Nanobody designs against a DUF2218 domain-containing protein

Target, DUF2218 domain-containing protein: MGMISASNAVRTATGMIRRLKPGYRLELLSFKKDRSVTITRLGPGSLVVAEAGFEHHRWEVGEDEALRLLRDAIDREFPRSHQLRFSVRQDAGAE

Starting nanobody, numbered sequentially along the chain: EVQLVESGGGVVQPGGSLRLSCVASRITISKNYMAWYRQTPGNQRDWLATITVSGKLYYADSVKGRFTVSRDNAKNTVYLQMNSLRPEDTALYYCRDLINLYWGQGTLVTVSS

The predicted pose of the binder on its target:
Amino acid sequence: MGMISASNAVRTATGMIRRLKPGYRLELLSFKKDRSVTITRLGPGSLVVAEAGFEHHRWEVGEDEALRLLRDAIDREFPRSHQLRFSVRQDAGAE
Amino acid sequence: EVQLVESGGGVVQPGGSLRLSCVASRITISKNYMAWYRQTPGNQRDWLATITVSGKLYYADSVKGRFTVSRDNAKNTVYLQMNSLRPEDTALYYCRDLINLYWGQGTLVTVSS
Repeated sequence: MGMISASNAVRTATGMIRRLKPGYRLELLSFKKDRSVTITRLGPGSLVVAEAGFEHHRWEVGEDEALRLLRDAIDREFPRSHQLRFSVRQDAGAE
Repeated sequence: EVQLVESGGGVVQPGGSLRLSCVASRITISKNYMAWYRQTPGNQRDWLATITVSGKLYYADSVKGRFTVSRDNAKNTVYLQMNSLRPEDTALYYCRDLINLYWGQGTLVTVSS
């Protein structure tokens, strides 16, 4: 888990999505961890974009649409954030 | 809490077939993205197949044409039909819920020659 600049979040996530293996999830969280935007790869060319915070949505989409939805979700959930928590996960944190 | 219980593993000769089952509790498989993985000792778990909410199917190249994922919504169960099994398919096989990222306990498949 690390921190990234909110202004770079879309660019960073876009580069990482292409390398995301099936079953892996990219997560962006607010500092308080009370808002999130995630992308999970289901298979080649298939992703789930989800947000939880001010709004709650989940979309099964292709890669191009995932990038558009990601941008929109980041704008909705992190409008005043300077930094975001960033991680790539495969596990549910079994504890 | 979500539980995923795999079964159907066993010992089979090369060229044989097995059907694995994954029974889910506390989630509805028709509303989730379900996947199969396998793991050999000392290695990462490898993705094999996904069945999406909409019913789309995705397969890793290594199993495409030999393995088929399906589901039975009435039994809340996901299946992996494995045909033309090879010694390199020997592994611990896991079912996974891609929404909550939970793993099952695994079922062992041994393909011996």

All structures and outcomes below were computed, and none was tested by experiment.

1. Introducing V53->T in CDR2 was predicted to leave binding about the same. V53 had only grazed target E60, and threonine made no lasting contact, so the added hydroxyl apparently found no partner. The starting nanobody remained the best design so far.

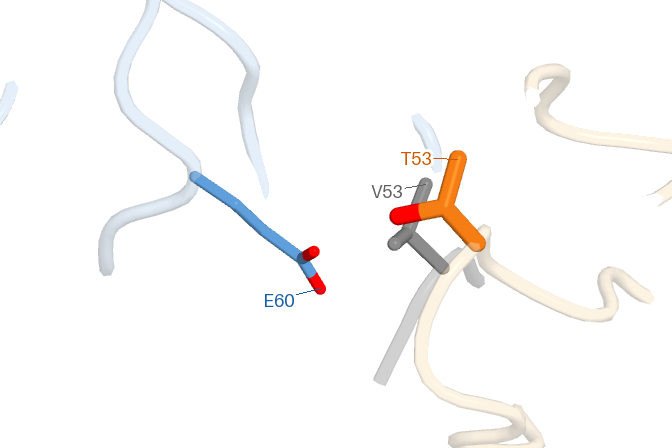
V53->T beside target E60, with the old side chain in gray, the new one in orange and the target in blue. Only one of the repeated predictions is pictured each time, with dashes for its possible hydrogen bonds; some don't hold up in repeat predictions, and the text doesn't count them.

2. Status of T50->F in CDR2 with L101->W in CDR3: predicted affinity fell far below the start. T50 had rested against target L42 and hydrogen-bonded to its backbone. L101 had lain against target R25, D91 and A92, with a backbone hydrogen bond to A92. The design could not be placed reliably on the target. Lost hydrogen bonding or added aromatic bulk may have been responsible, and neither edit was kept.

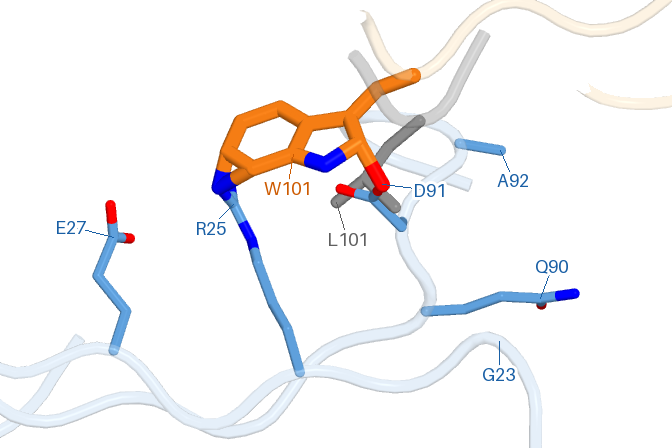
L101->W with target G23, R25, E27, Q90, D91 and A92.

3. Y33->S in CDR1 with N100->M in CDR3 was likely an improvement. Y33 had touched target L42, V48 and E60, whereas serine reached only L42. Binder position 100 stayed marginal, brushing target R25 as well as A92. Elsewhere, binder T52 gained contact with target L42, and binder S54 formed side-chain and backbone hydrogen bonds to target E60, while binder I99 lost target R58 and binder W103 lost target Q90. Removing the ring may have let CDR2 settle closer, though the edits were not separated. Both were carried forward.

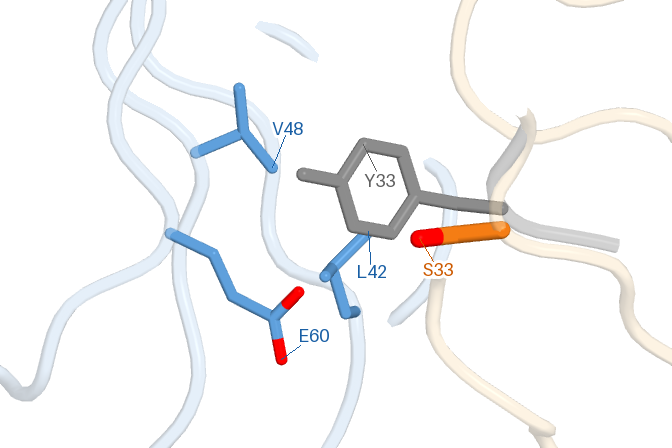
Y33->S beside target L42, V48 and E60.

4. T50->N greatly weakened predicted binding relative to the best design so far. Threonine had supplied both a nonpolar contact with target L42 and a hydrogen bond to its backbone, and with asparagine no dependable binding mode emerged. Asparagine can also hydrogen-bond, which suggested that the site needed threonine's compact, branched shape as well as its polarity. T50 stayed.

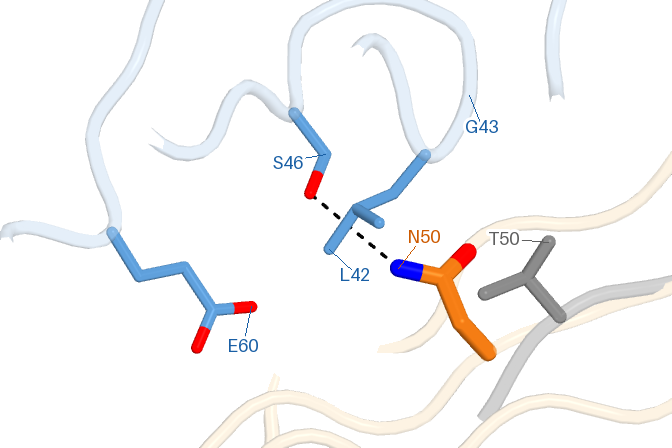
T50->N with target L42, G43, S46 and E60.

5. Introducing L101->S raised predicted binding by a large margin. Leucine had touched target R25, D91 and A92, and serine kept only D91. However, binder I99 now nestled against target T40 and V48, and binder Y58 reached target G45. The gain may have come from a shift in CDR3 that buried I99 better, more than from serine's own contact. This became the best design so far.

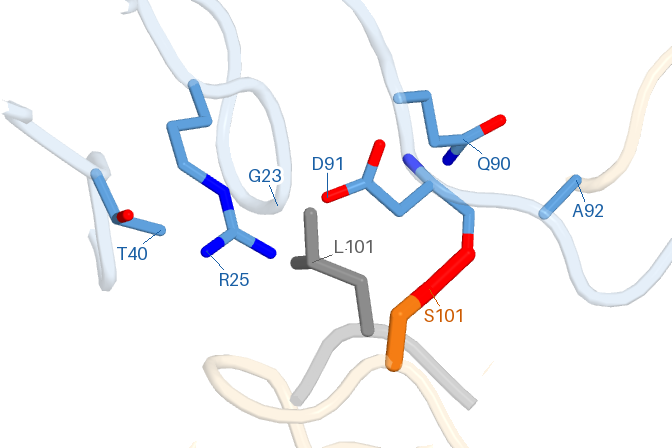
L101->S with target G23, R25, T40, Q90, D91 and A92.

6. Status of S33->T with Y58->K in CDR2: predicted affinity dropped sharply against the best design so far. S33 had touched target L42, and binder Y58 had covered target G43 through S46, hydrogen-bonding to S46. The new complex was too uncertain to read contacts from. A flexible, charged lysine seemed a poor cover for this glycine-rich turn, although the extra methyl at position 33 could also have mattered. Both edits were dropped.

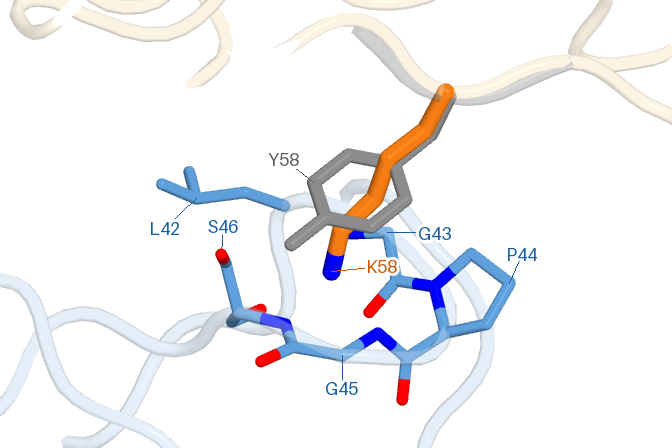
Y58->K laid onto the earlier design's pose, with target L42 through S46.

7. R96->H with I99->S, both in CDR3, was likely a major setback. R96 had lain against target G23 and hydrogen-bonded to its backbone. I99 had contacted target T40 and V48 while its own backbone bonded to target R25. No trustworthy pose was found. Histidine lacks arginine's reach and serine lacks isoleucine's nonpolar surface, so either could have contributed. Neither was kept.

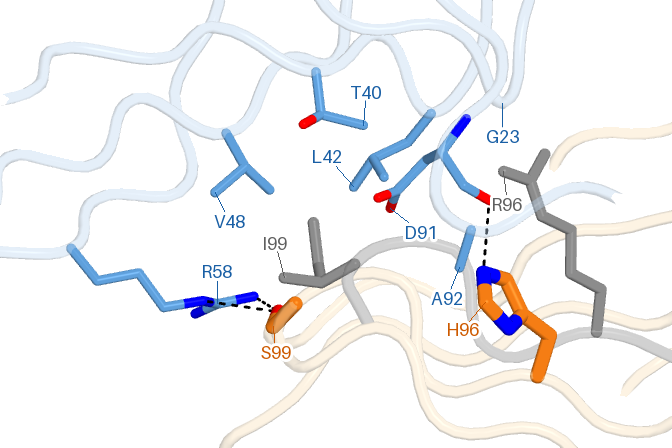
R96->H and I99->S among target residues including G23, T40, L42 and V48.

8. T50->S with I99->Q severely weakened modelled binding. The contacts of T50 with target L42, and of I99 with target R25, T40 and V48, gave way to an unresolved interface. Serine kept a hydroxyl but lost a methyl, and glutamine put an amide where a hydrocarbon had been. Both plausibly cost nonpolar contact, in unknown shares, and the best design so far stood.

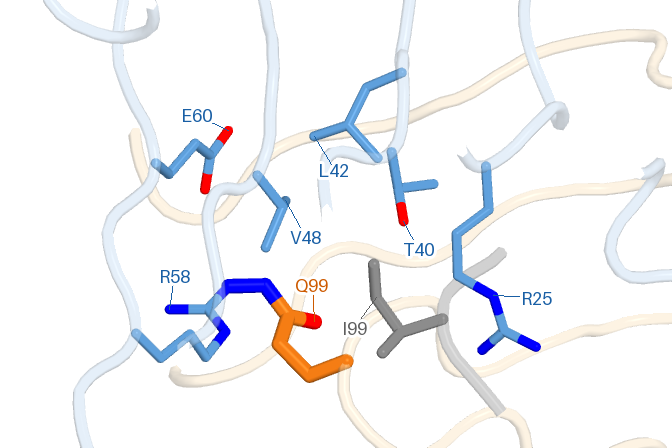
I99->Q with target R25, T40, L42, V48, R58 and E60.

9. Introducing T52->S in CDR2 lowered predicted binding greatly. Serine preserved the hydrogen bond to target E60 but lost threonine's close fit against target L42 and E60. Binder S33 also lost target L42, and binder Y58 lost target G45. New contacts from binder W47 to target G43 and from binder S101 to the target Q90 backbone did not compensate. Only a methyl group had been removed, so it probably helped seat the binder around L42. T52 was retained.

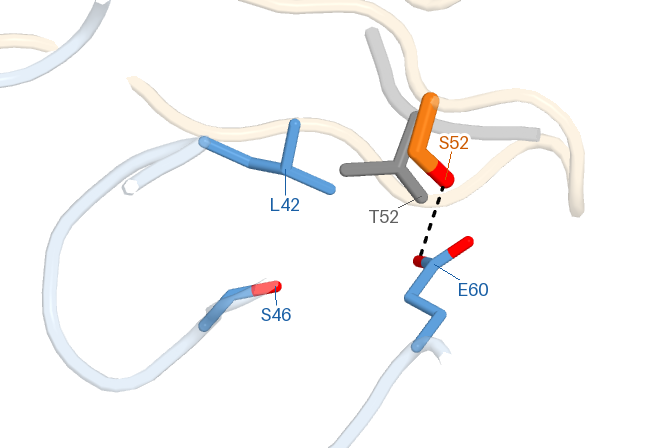
T52->S beside target L42, S46 and E60.

10. Status of S33->M with S54->Y in CDR2: computed affinity was greatly diminished. S33 had sat against target L42, and S54 had held target E60 through side-chain and backbone hydrogen bonds. The design found no convincing orientation on the target. Two larger side chains may have crowded a closely fitting patch, but their effects could not be told apart. Both serines stayed.

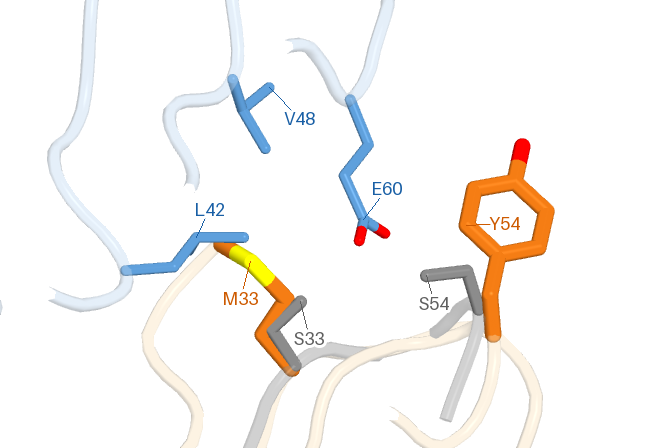
S33->M and S54->Y laid onto the earlier design's pose, with target L42, V48 and E60.

11. Y58->K on its own was likely a large setback. With the tyrosine gone from target G43 through S46, the binder's placement again became unreliable. Lysine was therefore enough to cause a loss like that of design 6, perhaps because the turn offered its charge no acidic partner. The effect of S33->T remained unknown, and the best design so far was unchanged.

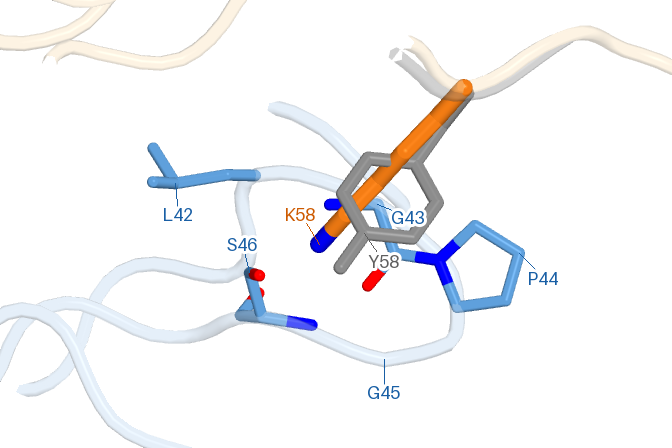
Y58->K superimposed on the earlier design's pose, beside target L42 through S46.

12. Y58->L with S101->F strengthened predicted binding. Leucine gave up tyrosine's hydrogen bond to target S46 and its contacts with P44 and G45, but still touched G43 and S46 and added target L42. Phenylalanine spread across target R25, Q90, D91 and A92, where serine had met only D91. Binder W47 also gained target G43. Better enclosure of L42, the ring's broader contact, or both could have explained the gain. The pair was carried forward into the new best design so far.

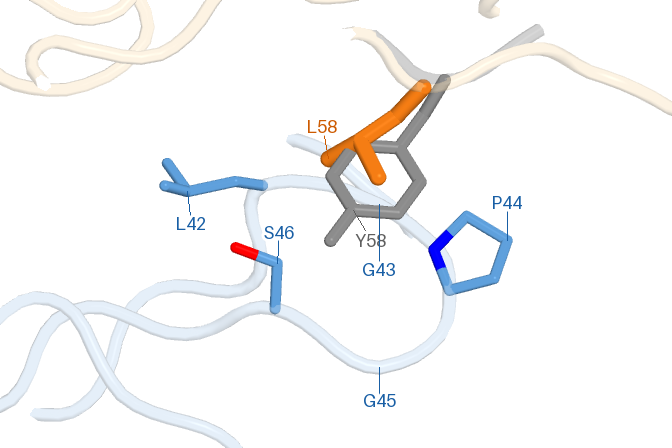
Y58->L with target L42, G43, P44, G45 and S46.

13. Introducing I29->V and K31->S in CDR1 left predicted binding essentially intact. Binder position 29 made no stable target contact with either side chain, and serine lost only the fleeting touch of K31 on target R58. This part of the loop appeared to lie outside the main interface. The edits were not adopted.

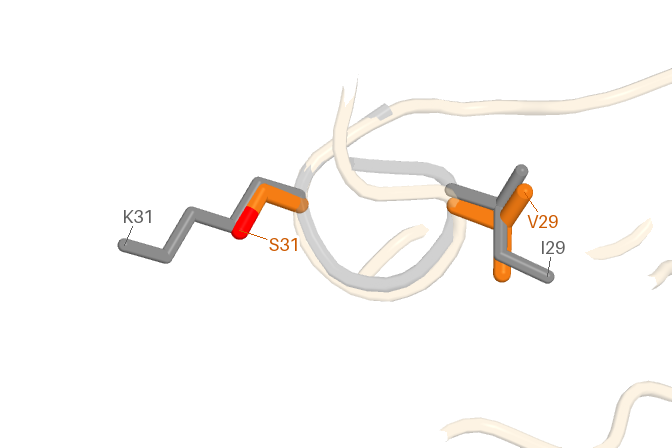
I29->V and K31->S, with no target residue near enough to be drawn.

14. Status of T52->Y with L58->Y: predicted affinity fell far short of the best design so far. T52 had fitted against target L42 and hydrogen-bonded to target E60, while binder L58 had touched target L42, G43 and S46. No reliable complex was obtained. Earlier designs had accommodated tyrosine at 58, making the bulky ring at 52 the likelier cause, though it was not tested alone. Both edits were discarded.

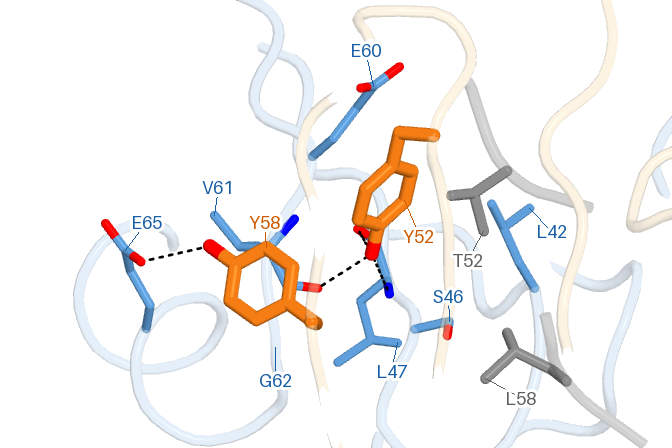
T52->Y and L58->Y among target residues including L42, S46 and E60.

15. S54->F was likely a setback. Phenylalanine still leaned on target E60, but both the side-chain and backbone hydrogen bonds made by serine disappeared. A nonpolar ring was presumably a poor exchange for hydrogen-bond donors beside a carboxylate. S54 was kept.

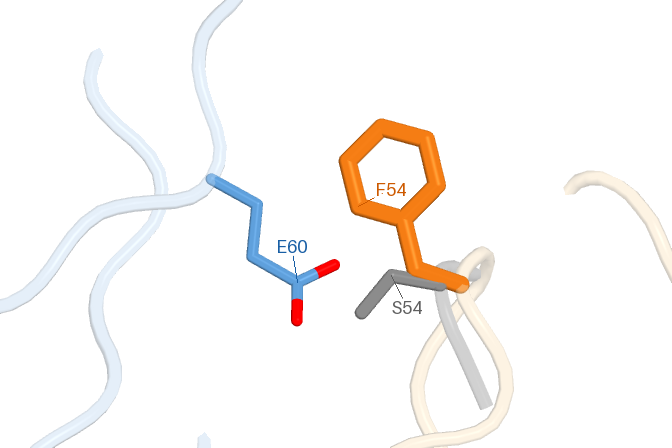
S54->F beside target E60.

16. T50->V with L58->K weakened predicted binding drastically. Both original residues had touched target L42, with T50 bonding to its backbone and L58 also meeting target G43 and S46. The new interface could not be modelled with confidence. Valine matches threonine's shape but lacks its hydroxyl, which may have mattered. However, lysine at 58 had already been damaging alone, so the cost of valine could not be judged. Neither edit was kept.

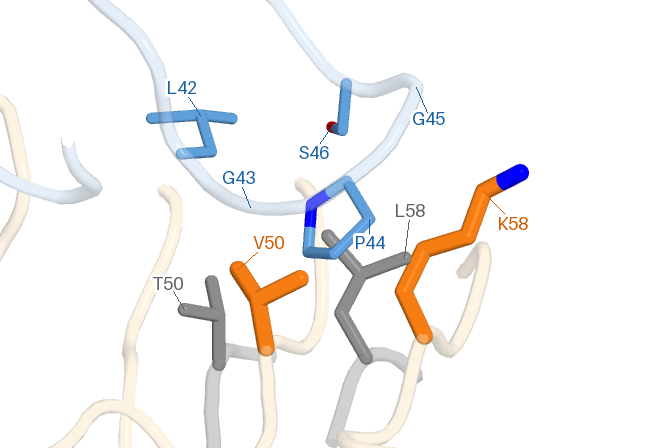
T50->V and L58->K with target L42 through S46.

The best design overall was design 12, which differed from the start by Y33->S, Y58->L, N100->M and L101->F. It was predicted to bind far better than the starting nanobody, and its interface was modelled with confidence.

Final sequence: EVQLVESGGGVVQPGGSLRLSCVASRITISKNSMAWYRQTPGNQRDWLATITVSGKLLYADSVKGRFTVSRDNAKNTVYLQMNSLRPEDTALYYCRDLIMFYWGQGTLVTVSS

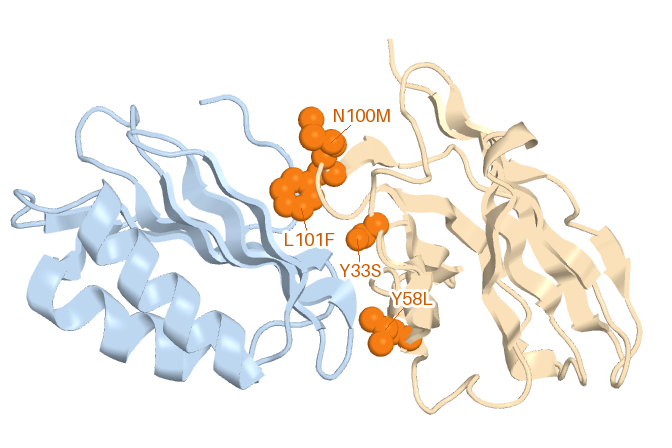
The whole final complex, with the target in pale blue, the binder in pale orange and the side chains that differ from the start as orange spheres.

The predictions favored a binder that closely surrounded target L42, here with S33, T50, T52, L58 and L98. Threonine suited binder positions 50 and 52, combining nonpolar contact with a hydrogen bond to the target L42 backbone and to target E60, respectively. Serine at 54 added further bonds to E60. A small residue at 33 appeared suitable, although it was never edited alone, and position 58 accepted leucine or tyrosine against the target's G43 to S46 turn.

In CDR3, the favored design used R96 to reach the backbone of target G23 and Q90, and hydrophobic I99 to meet target T40 and V48 while bonding through its backbone to target R25. Position 101 followed no simple size rule, since serine and phenylalanine each appeared in an improved design. Framework Y37 and W47, never edited, held the target around P22, while binder positions 29, 31, 53 and 100 had little contact.

The predictions argued most directly against lysine at 58, asparagine at 50, serine at 52 and phenylalanine at 54. Paired edits also cast doubt on aromatic rings at 50 or 52, polar residues at 99 and a shorter side chain at 96. Overall, they favored keeping the snug nonpolar fit around target L42 together with the hydrogen bonds beside it.